A lysine jutting from a helix, one turn from a histidine, marked the site on the target, a 3-hydroxyisobutyrate dehydrogenase-like NAD-binding domain-containing protein from Pseudomonadota. Variants of a 65-residue minibinder were compared against this site. All structures and binding effects described here were computed, and none was measured.

Target sequence: MSRARTGALAIMVGGEDDGFAKIEPVLRTMGSSIIRTGPVGTAHAMKALNNLVSAGGFLIGVEALLIGQKFGLDPSLMVDVLNVSTGMNNSTQKKLKQFVLSPRFDAGFGLDLMVKDLGIAPGVAKATDTTVPFSGLCLNLWSCARKALGRGQDHTALARFVELLAGTELTDGKARRET

Starting binder: SLAAADEAKLRKLYEVRRRRKNGDPDAADDNDDGFYFQDANGDPYMDISIEDDDGNPLPLYVYLL

Predicted structure:
């Protein structure tokens, strides 16, 4: 059986059936899996909810590293363990070592834009009468971080705000183990 | 109908994203900031404007997961 599906990208499309029918032949020639979210608006909602999940995962990941570091764990080692465990998420795989522990803080997506994009999910929650206290706290913390850090920061700089709340900074423990 | 320039951009974006997800370190990241958007995870998407038979817009949003 072909392995193309394991390496192929999934494509999410939002829009009406008539519009999709016009683009579908092109998408099919690309060998892609196609996910229809529904009518106009559903793909934007799904994108906003994906951003919410990612934003929450970044916050809790940074807090976990700070707890572990204060307990005596190496944060870089913690990321390795998380990535082979059920605590794995996009941030443990793509952000915590690369931009927070490095500490480059240059992932290429601005904190101001991140906060703007996160503002869509509360509207969807309200329109669906969904009670979301954890999401509400998450969005408020991202907004506070943007205000405290100032404009023009990378979105991964949120970790510096979490460090301020915890009263310590994350460090790359690999240098300490080499000494 | 999908304009030829938009089709070419979509195909290029898909191939670059696919190669990078498969761990190809030589895959070009050709985001000229002019043809697609990125979400907070850096995941690219395009909006595509096509029309029905009466010339009304049929907006589509295409995301590469």
């Amino acid at each position: 059986m072909s392995r193309a599906r394991t390496g192929a990208l999934a494509i999410m499309v939002g829009g009406e059936d008539d519009g999709f029918a016009k683009i579908e032949p092109v998408l099919r020639t690309m060998g892609s899996s196609i996910i229809r979210t529904g009518p106009v608006g559903t793909a934007h909602a799904m994108k906003a909810l994906n951003n919410l999940v990612s934003a929450g995962g970044f916050l809790i990941g940074v807090e976990a590293l700070l707890i572990g570091q204060k307990f005596g764990l190496d944060p870089s080692l913690m990321v390795d363990v998380l990535n082979v465990s059920t605590g794995m998420n996009n941030s443990t795989q793509k952000k915590l070592k690369q931009f927070v522990l490095s500490p480059r803080f240059d992932a290429g997506f601005g904190l101001d834009l991140m906060v703007k994009d996160l503002g869509i999910a509360p509207g969807v929650a309200k329109a669906t009468d969904t009670t979301v206290p954890f999401s509400g706290l998450c969005l408020n913390l991202w907004s506070c971080a943007r205000k405290a850090l100032g404009r023009g920061q990378d979105h991964t700089a949120l970790a510096r705000f979490v460090e301020l709340l915890a009263g310590t900074e994350l460090t790359d423990g690999k240098a300490r183990r080499e000494t | 109908s999908l304009a030829a320039a938009d089709e070419a951009k979509l195909r290029k974006l898909y191939e670059v994203r696919r190669r990078r997800k498969n761990g190809d370190p030589d895959a070009a990241d050709d985001n000229d900031d002019g043809f697609y958007f990125q979400d907070a995870n850096g995941d690219p998407y395009m909006d595509i404007s096509i029309e029905d038979d009466d010339g009304n817009p049929l907006p589509l949003y295409v995301y590469l997961l």

The starting design had no reliably modelled position on the target, so its residues had no assignable contacts. The first variant put glutamate in place of Asn41, in a binder loop. Computed binding stayed about level, and the binder's position remained uncertain.

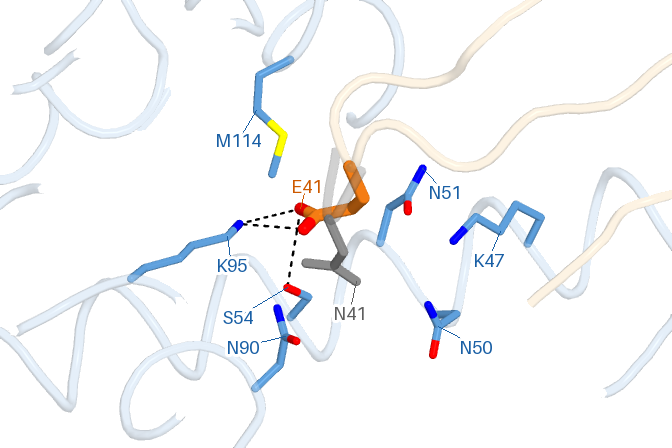
Glutamate in place of Asn41, with the old side chain gray, the new one orange and target residues, including Ser54 and Lys95, blue. These views use one predicted model apiece and draw its polar contacts as dashes; the text goes by what most predictions agree on, which may be fewer bonds.

The next variant combined phenylalanine in place of Arg11, in the binder's helix, with methionine in place of Gln38 and histidine in place of Asp39, both in its first strand. It was predicted to bind more weakly than the start. There was no dependable structure to explain why.

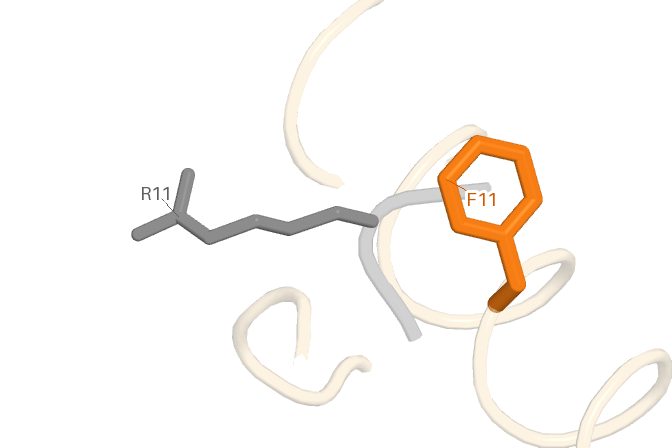
Phenylalanine in place of Arg11, with the old binder overlaid on the variant's pose.

Tryptophan in place of Tyr45, in the binder's second strand, left predicted binding roughly unchanged. This variant also failed to settle into a definite position.

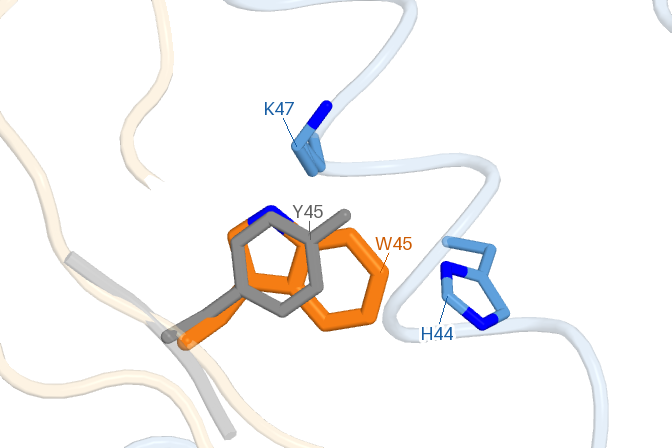
Tryptophan in place of Tyr45, with target His44 and Lys47.

Phenylalanine in place of Tyr63 removed a hydroxyl from the binder's third strand. Computed binding again held steady, leaving the start as the best design so far. The new ring made no consistent contact with the target.

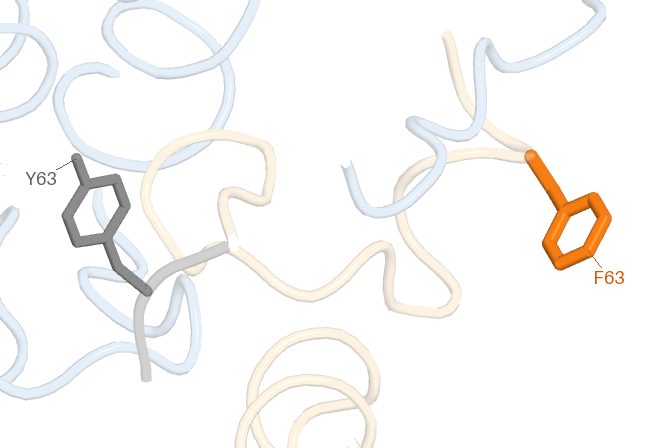
Phenylalanine in place of Tyr63, with the old binder overlaid on the variant's pose.

Valine in place of Gln38 was then combined with glutamate in place of Asn41 and tryptophan in place of Tyr45. This variant was predicted to bind far more tightly than the start, and all three mutations were carried forward. Glu41 formed a hydrogen bond to target Ser54 and a salt bridge with target Lys95, Trp45 lay against target His44, and Val38 grazed target Phe109 and Leu113. Neither Glu41 nor Trp45 had helped alone, so the gain may have come from the valine or from the combination. Valine was never tried by itself.

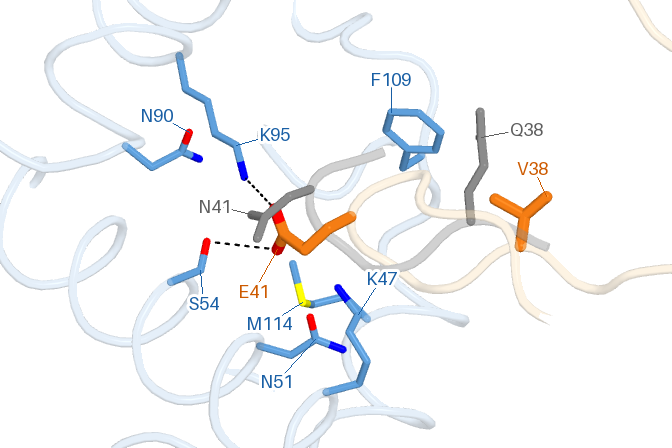
Glutamate in place of Asn41 and valine in place of Gln38, with target residues including Ser54, Lys95 and Phe109.

Proline went in place of Ala40, a binder loop residue that touched target Met114 and Asp117 and hydrogen-bonded to the latter through its backbone. The mutation was predicted to destabilize the complex. Proline kept the Met114 contact but lost Asp117, probably because it has no backbone NH to donate. Binder Tyr14 also lost its hydrogen bonds to the target backbone.

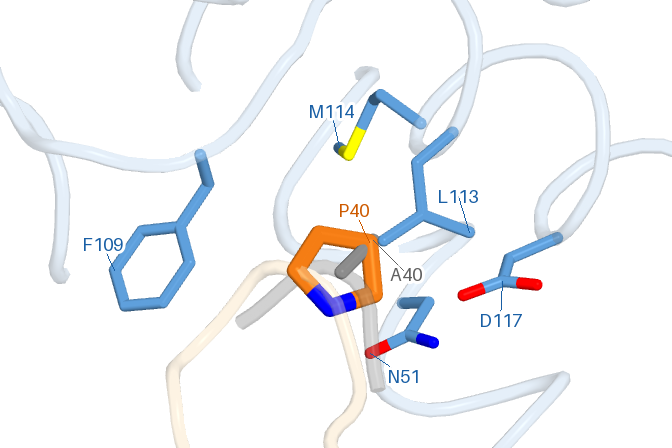
Proline in place of Ala40, with target residues including Met114 and Asp117.

Another variant had glycine in place of Leu64, which rested on target Ile11 from the binder's third strand. Computed binding went down sharply, and the binder could no longer be placed with confidence. Glycine likely both removed a hydrophobic contact and loosened the strand.

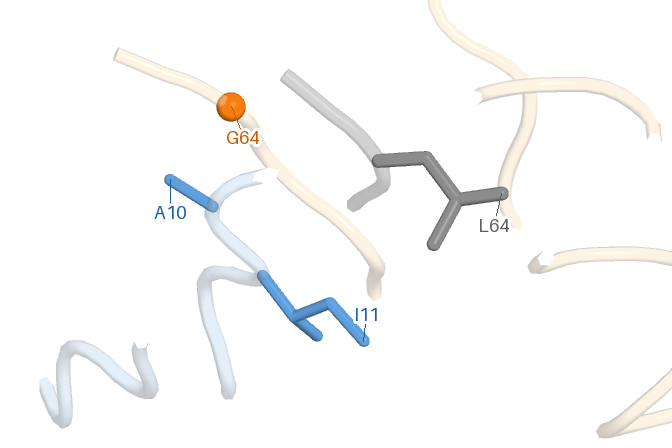
Glycine in place of Leu64, overlaid on the earlier design's pose, with target Ala10 and Ile11.

Tyrosine was tried in place of Glu41, the binder's partner for target Ser54 and Lys95. The variant was predicted to bind more weakly. Tyrosine contacted target Asn51, Ser54, Phe109 and Met114 and hydrogen-bonded to the Asn51 backbone, but this apparently did not make up for the lost salt bridge and serine hydrogen bond.

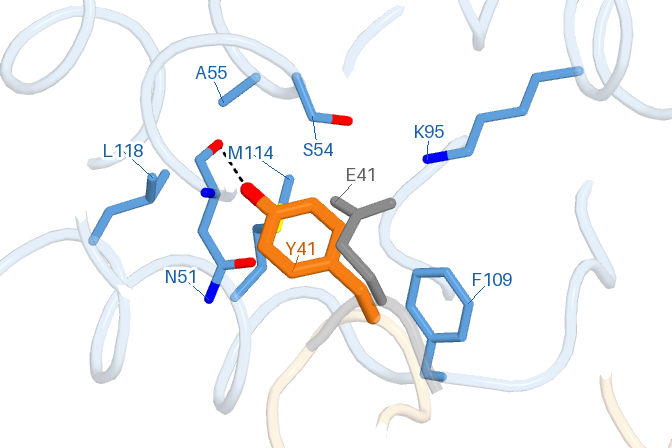
Tyrosine in place of Glu41, with target residues including Asn51, Ser54, Lys95 and Phe109.

Threonine went in place of Tyr61, a third-strand binder residue that paired with the backbone of target Gly14 and leaned on target Val40 and His44. The mutation was predicted to stabilize the complex greatly and was kept. Thr61 preserved the backbone bond and sat against target Ala43 and His44. Elsewhere, binder Leu10 shifted from target Met30 to Ile23 and Val26, and binder Asp39 gained a hydrogen bond to target Asn51. A small, strand-favoring side chain may have let the whole binder seat better.

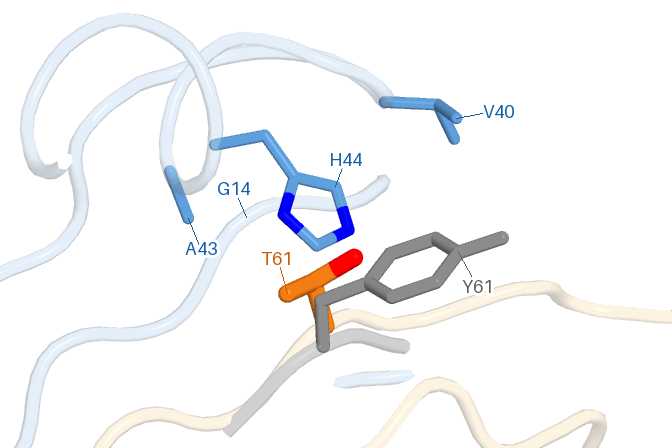
Threonine in place of Tyr61, with target Gly14, Val40, Ala43 and His44.

Three mutations in the binder's strands came together: isoleucine in place of Gly42, tyrosine in place of Asp43 and leucine in place of Pro59. Gly42 had brushed target Phe109, Asp43 had formed a salt bridge with target Lys47, and Pro59 had touched target Val40. Computed binding fell steeply. Ile42 met Phe109 and Leu59 stayed on Val40, but Tyr43 only skimmed target Asn50, and binder Asp39 also lost its salt bridge to Lys47. Leaving that lysine without these partners was a plausible cause, though no mutation was isolated.

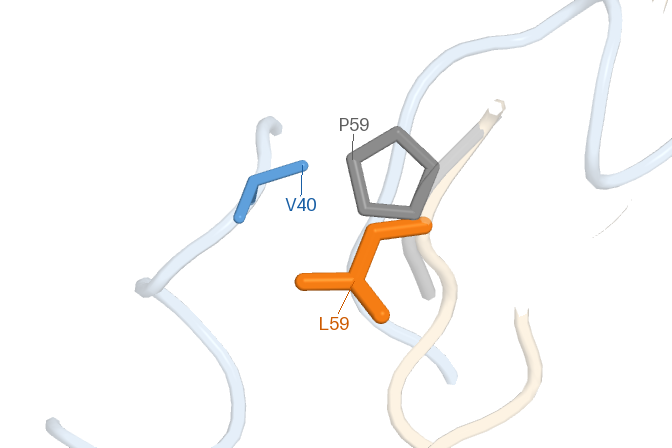
Leucine in place of Pro59, with target Val40.

Isoleucine went in place of Arg20, a binder helix residue in marginal contact with target Phe109. The variant was predicted to bind more tightly and became the best design so far. Ile20 made equally little contact, but binder Val38 now packed against Phe109. The benefit may have been indirect, or may have come from removing a positive charge near target Arg3.

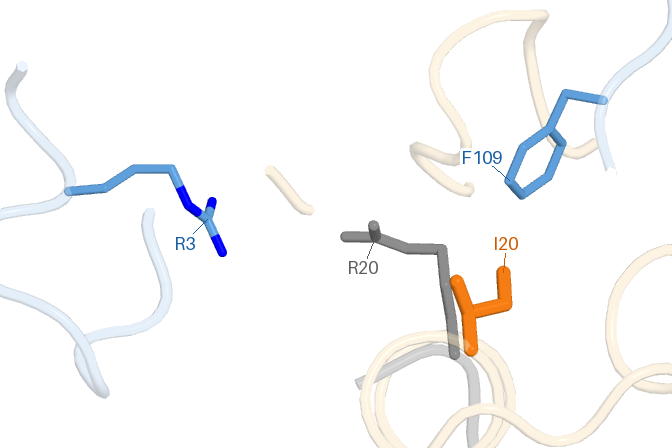
Isoleucine in place of Arg20, with target Arg3 and Phe109.

Valine in place of Glu7 altered a binder helix position lying against target Val26. It was predicted to destabilize the complex severely. Valine still reached Val26, but binder Leu10 slid back to target Met30, and binder Asp47 lost its hydrogen bond to target His44. Valine's low helix propensity may have disturbed how the helix sat.

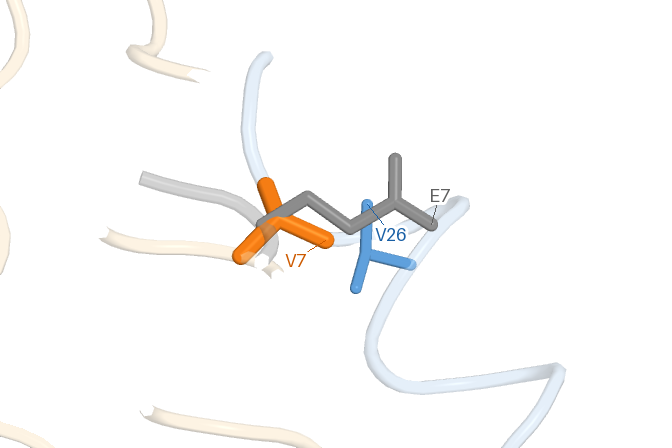
Valine in place of Glu7, with target Val26.

Histidine was tried in place of Asp43, the binder's second-strand partner for target Lys47. Computed binding dropped by a wide margin. Histidine still touched the lysine but formed no salt bridge, and binder Leu10 again left target Ile23 and Val26. Together with the earlier tyrosine variant, this suggested that position 43 needed its negative charge.

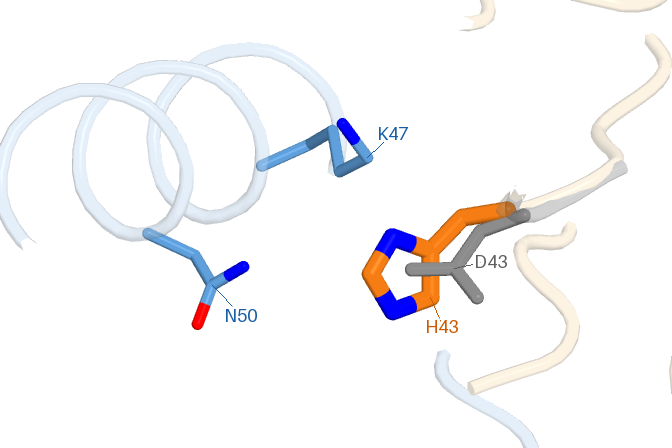
Histidine in place of Asp43, with target Lys47 and Asn50.

Another variant carried alanine in place of Glu41, phenylalanine in place of Leu60 and lysine in place of Thr61. Glu41 had engaged target Ser54 and Lys95, Leu60 had nestled against target Gly15, Gly19 and Ile23, and Thr61 had touched target Ala43 and His44. The variant was predicted to bind far more weakly. Ala41 lost the polar bonds, Phe60 traded target Ile23 for Val13 and Phe20, and Lys61 kept only the backbone bond to target Gly14. Any of these could have contributed.

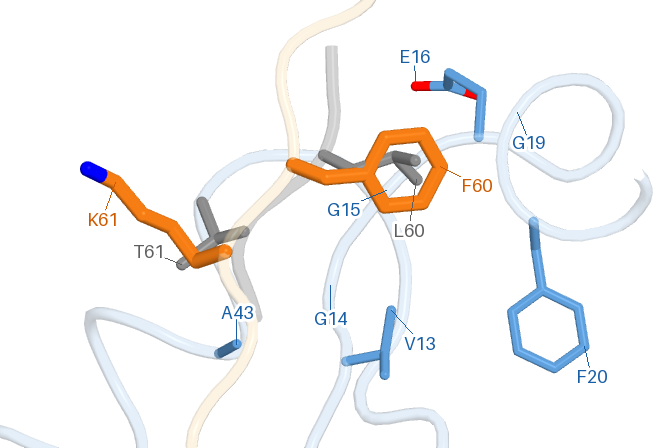
Phenylalanine in place of Leu60 and lysine in place of Thr61, with target residues including Gly14, Gly19, Phe20 and Ala43.

Phenylalanine went in place of Leu2, which touched target Ile23 from the binder's N-terminal loop. Computed binding went down heavily. The ring reached both Ile23 and Val26 of the target, so the contacts did not explain the loss.

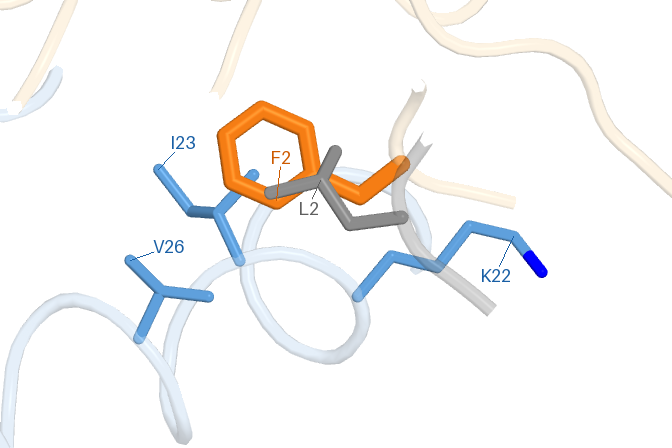
Phenylalanine in place of Leu2, with target Lys22, Ile23 and Val26.

The best design overall carried Ile20, Val38, Glu41, Trp45 and Thr61, and was predicted to bind far more tightly than the start.

Final binder: SLAAADEAKLRKLYEVRRRIKNGDPDAADDNDDGFYFVDAEGDPWMDISIEDDDGNPLPLTVYLL

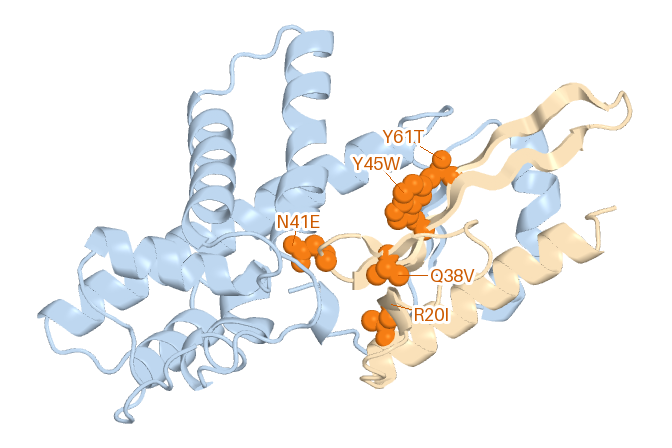
The final complex, with the target pale blue, the binder pale orange and side chains that differ from the start as orange spheres.

The predictions favored a binder whose third strand paired with the target's backbone, through binder positions 61, 63 and 65 opposite target Gly14, Met12 and Ala10. Along that strand they preferred a compact threonine at 61 and a hydrophobic leucine at 64. They also favored acidic side chains facing the target's lysines, with Glu41 at target Lys95, and Asp43, accompanied by Asp39, at target Lys47. Binder Leu2, Leu10 and Leu60 covered the hydrophobic patch around target Ile23, Val38 and Trp45 met target Phe109 and His44, and isoleucine was preferred to arginine at binder position 20.

The changes to avoid, by these predictions, were loss of the acids at binder positions 41 and 43, proline at 40, glycine at 64, valine at 7 and phenylalanine at 2. A larger side chain that touched more of the target was no guarantee of tighter computed binding.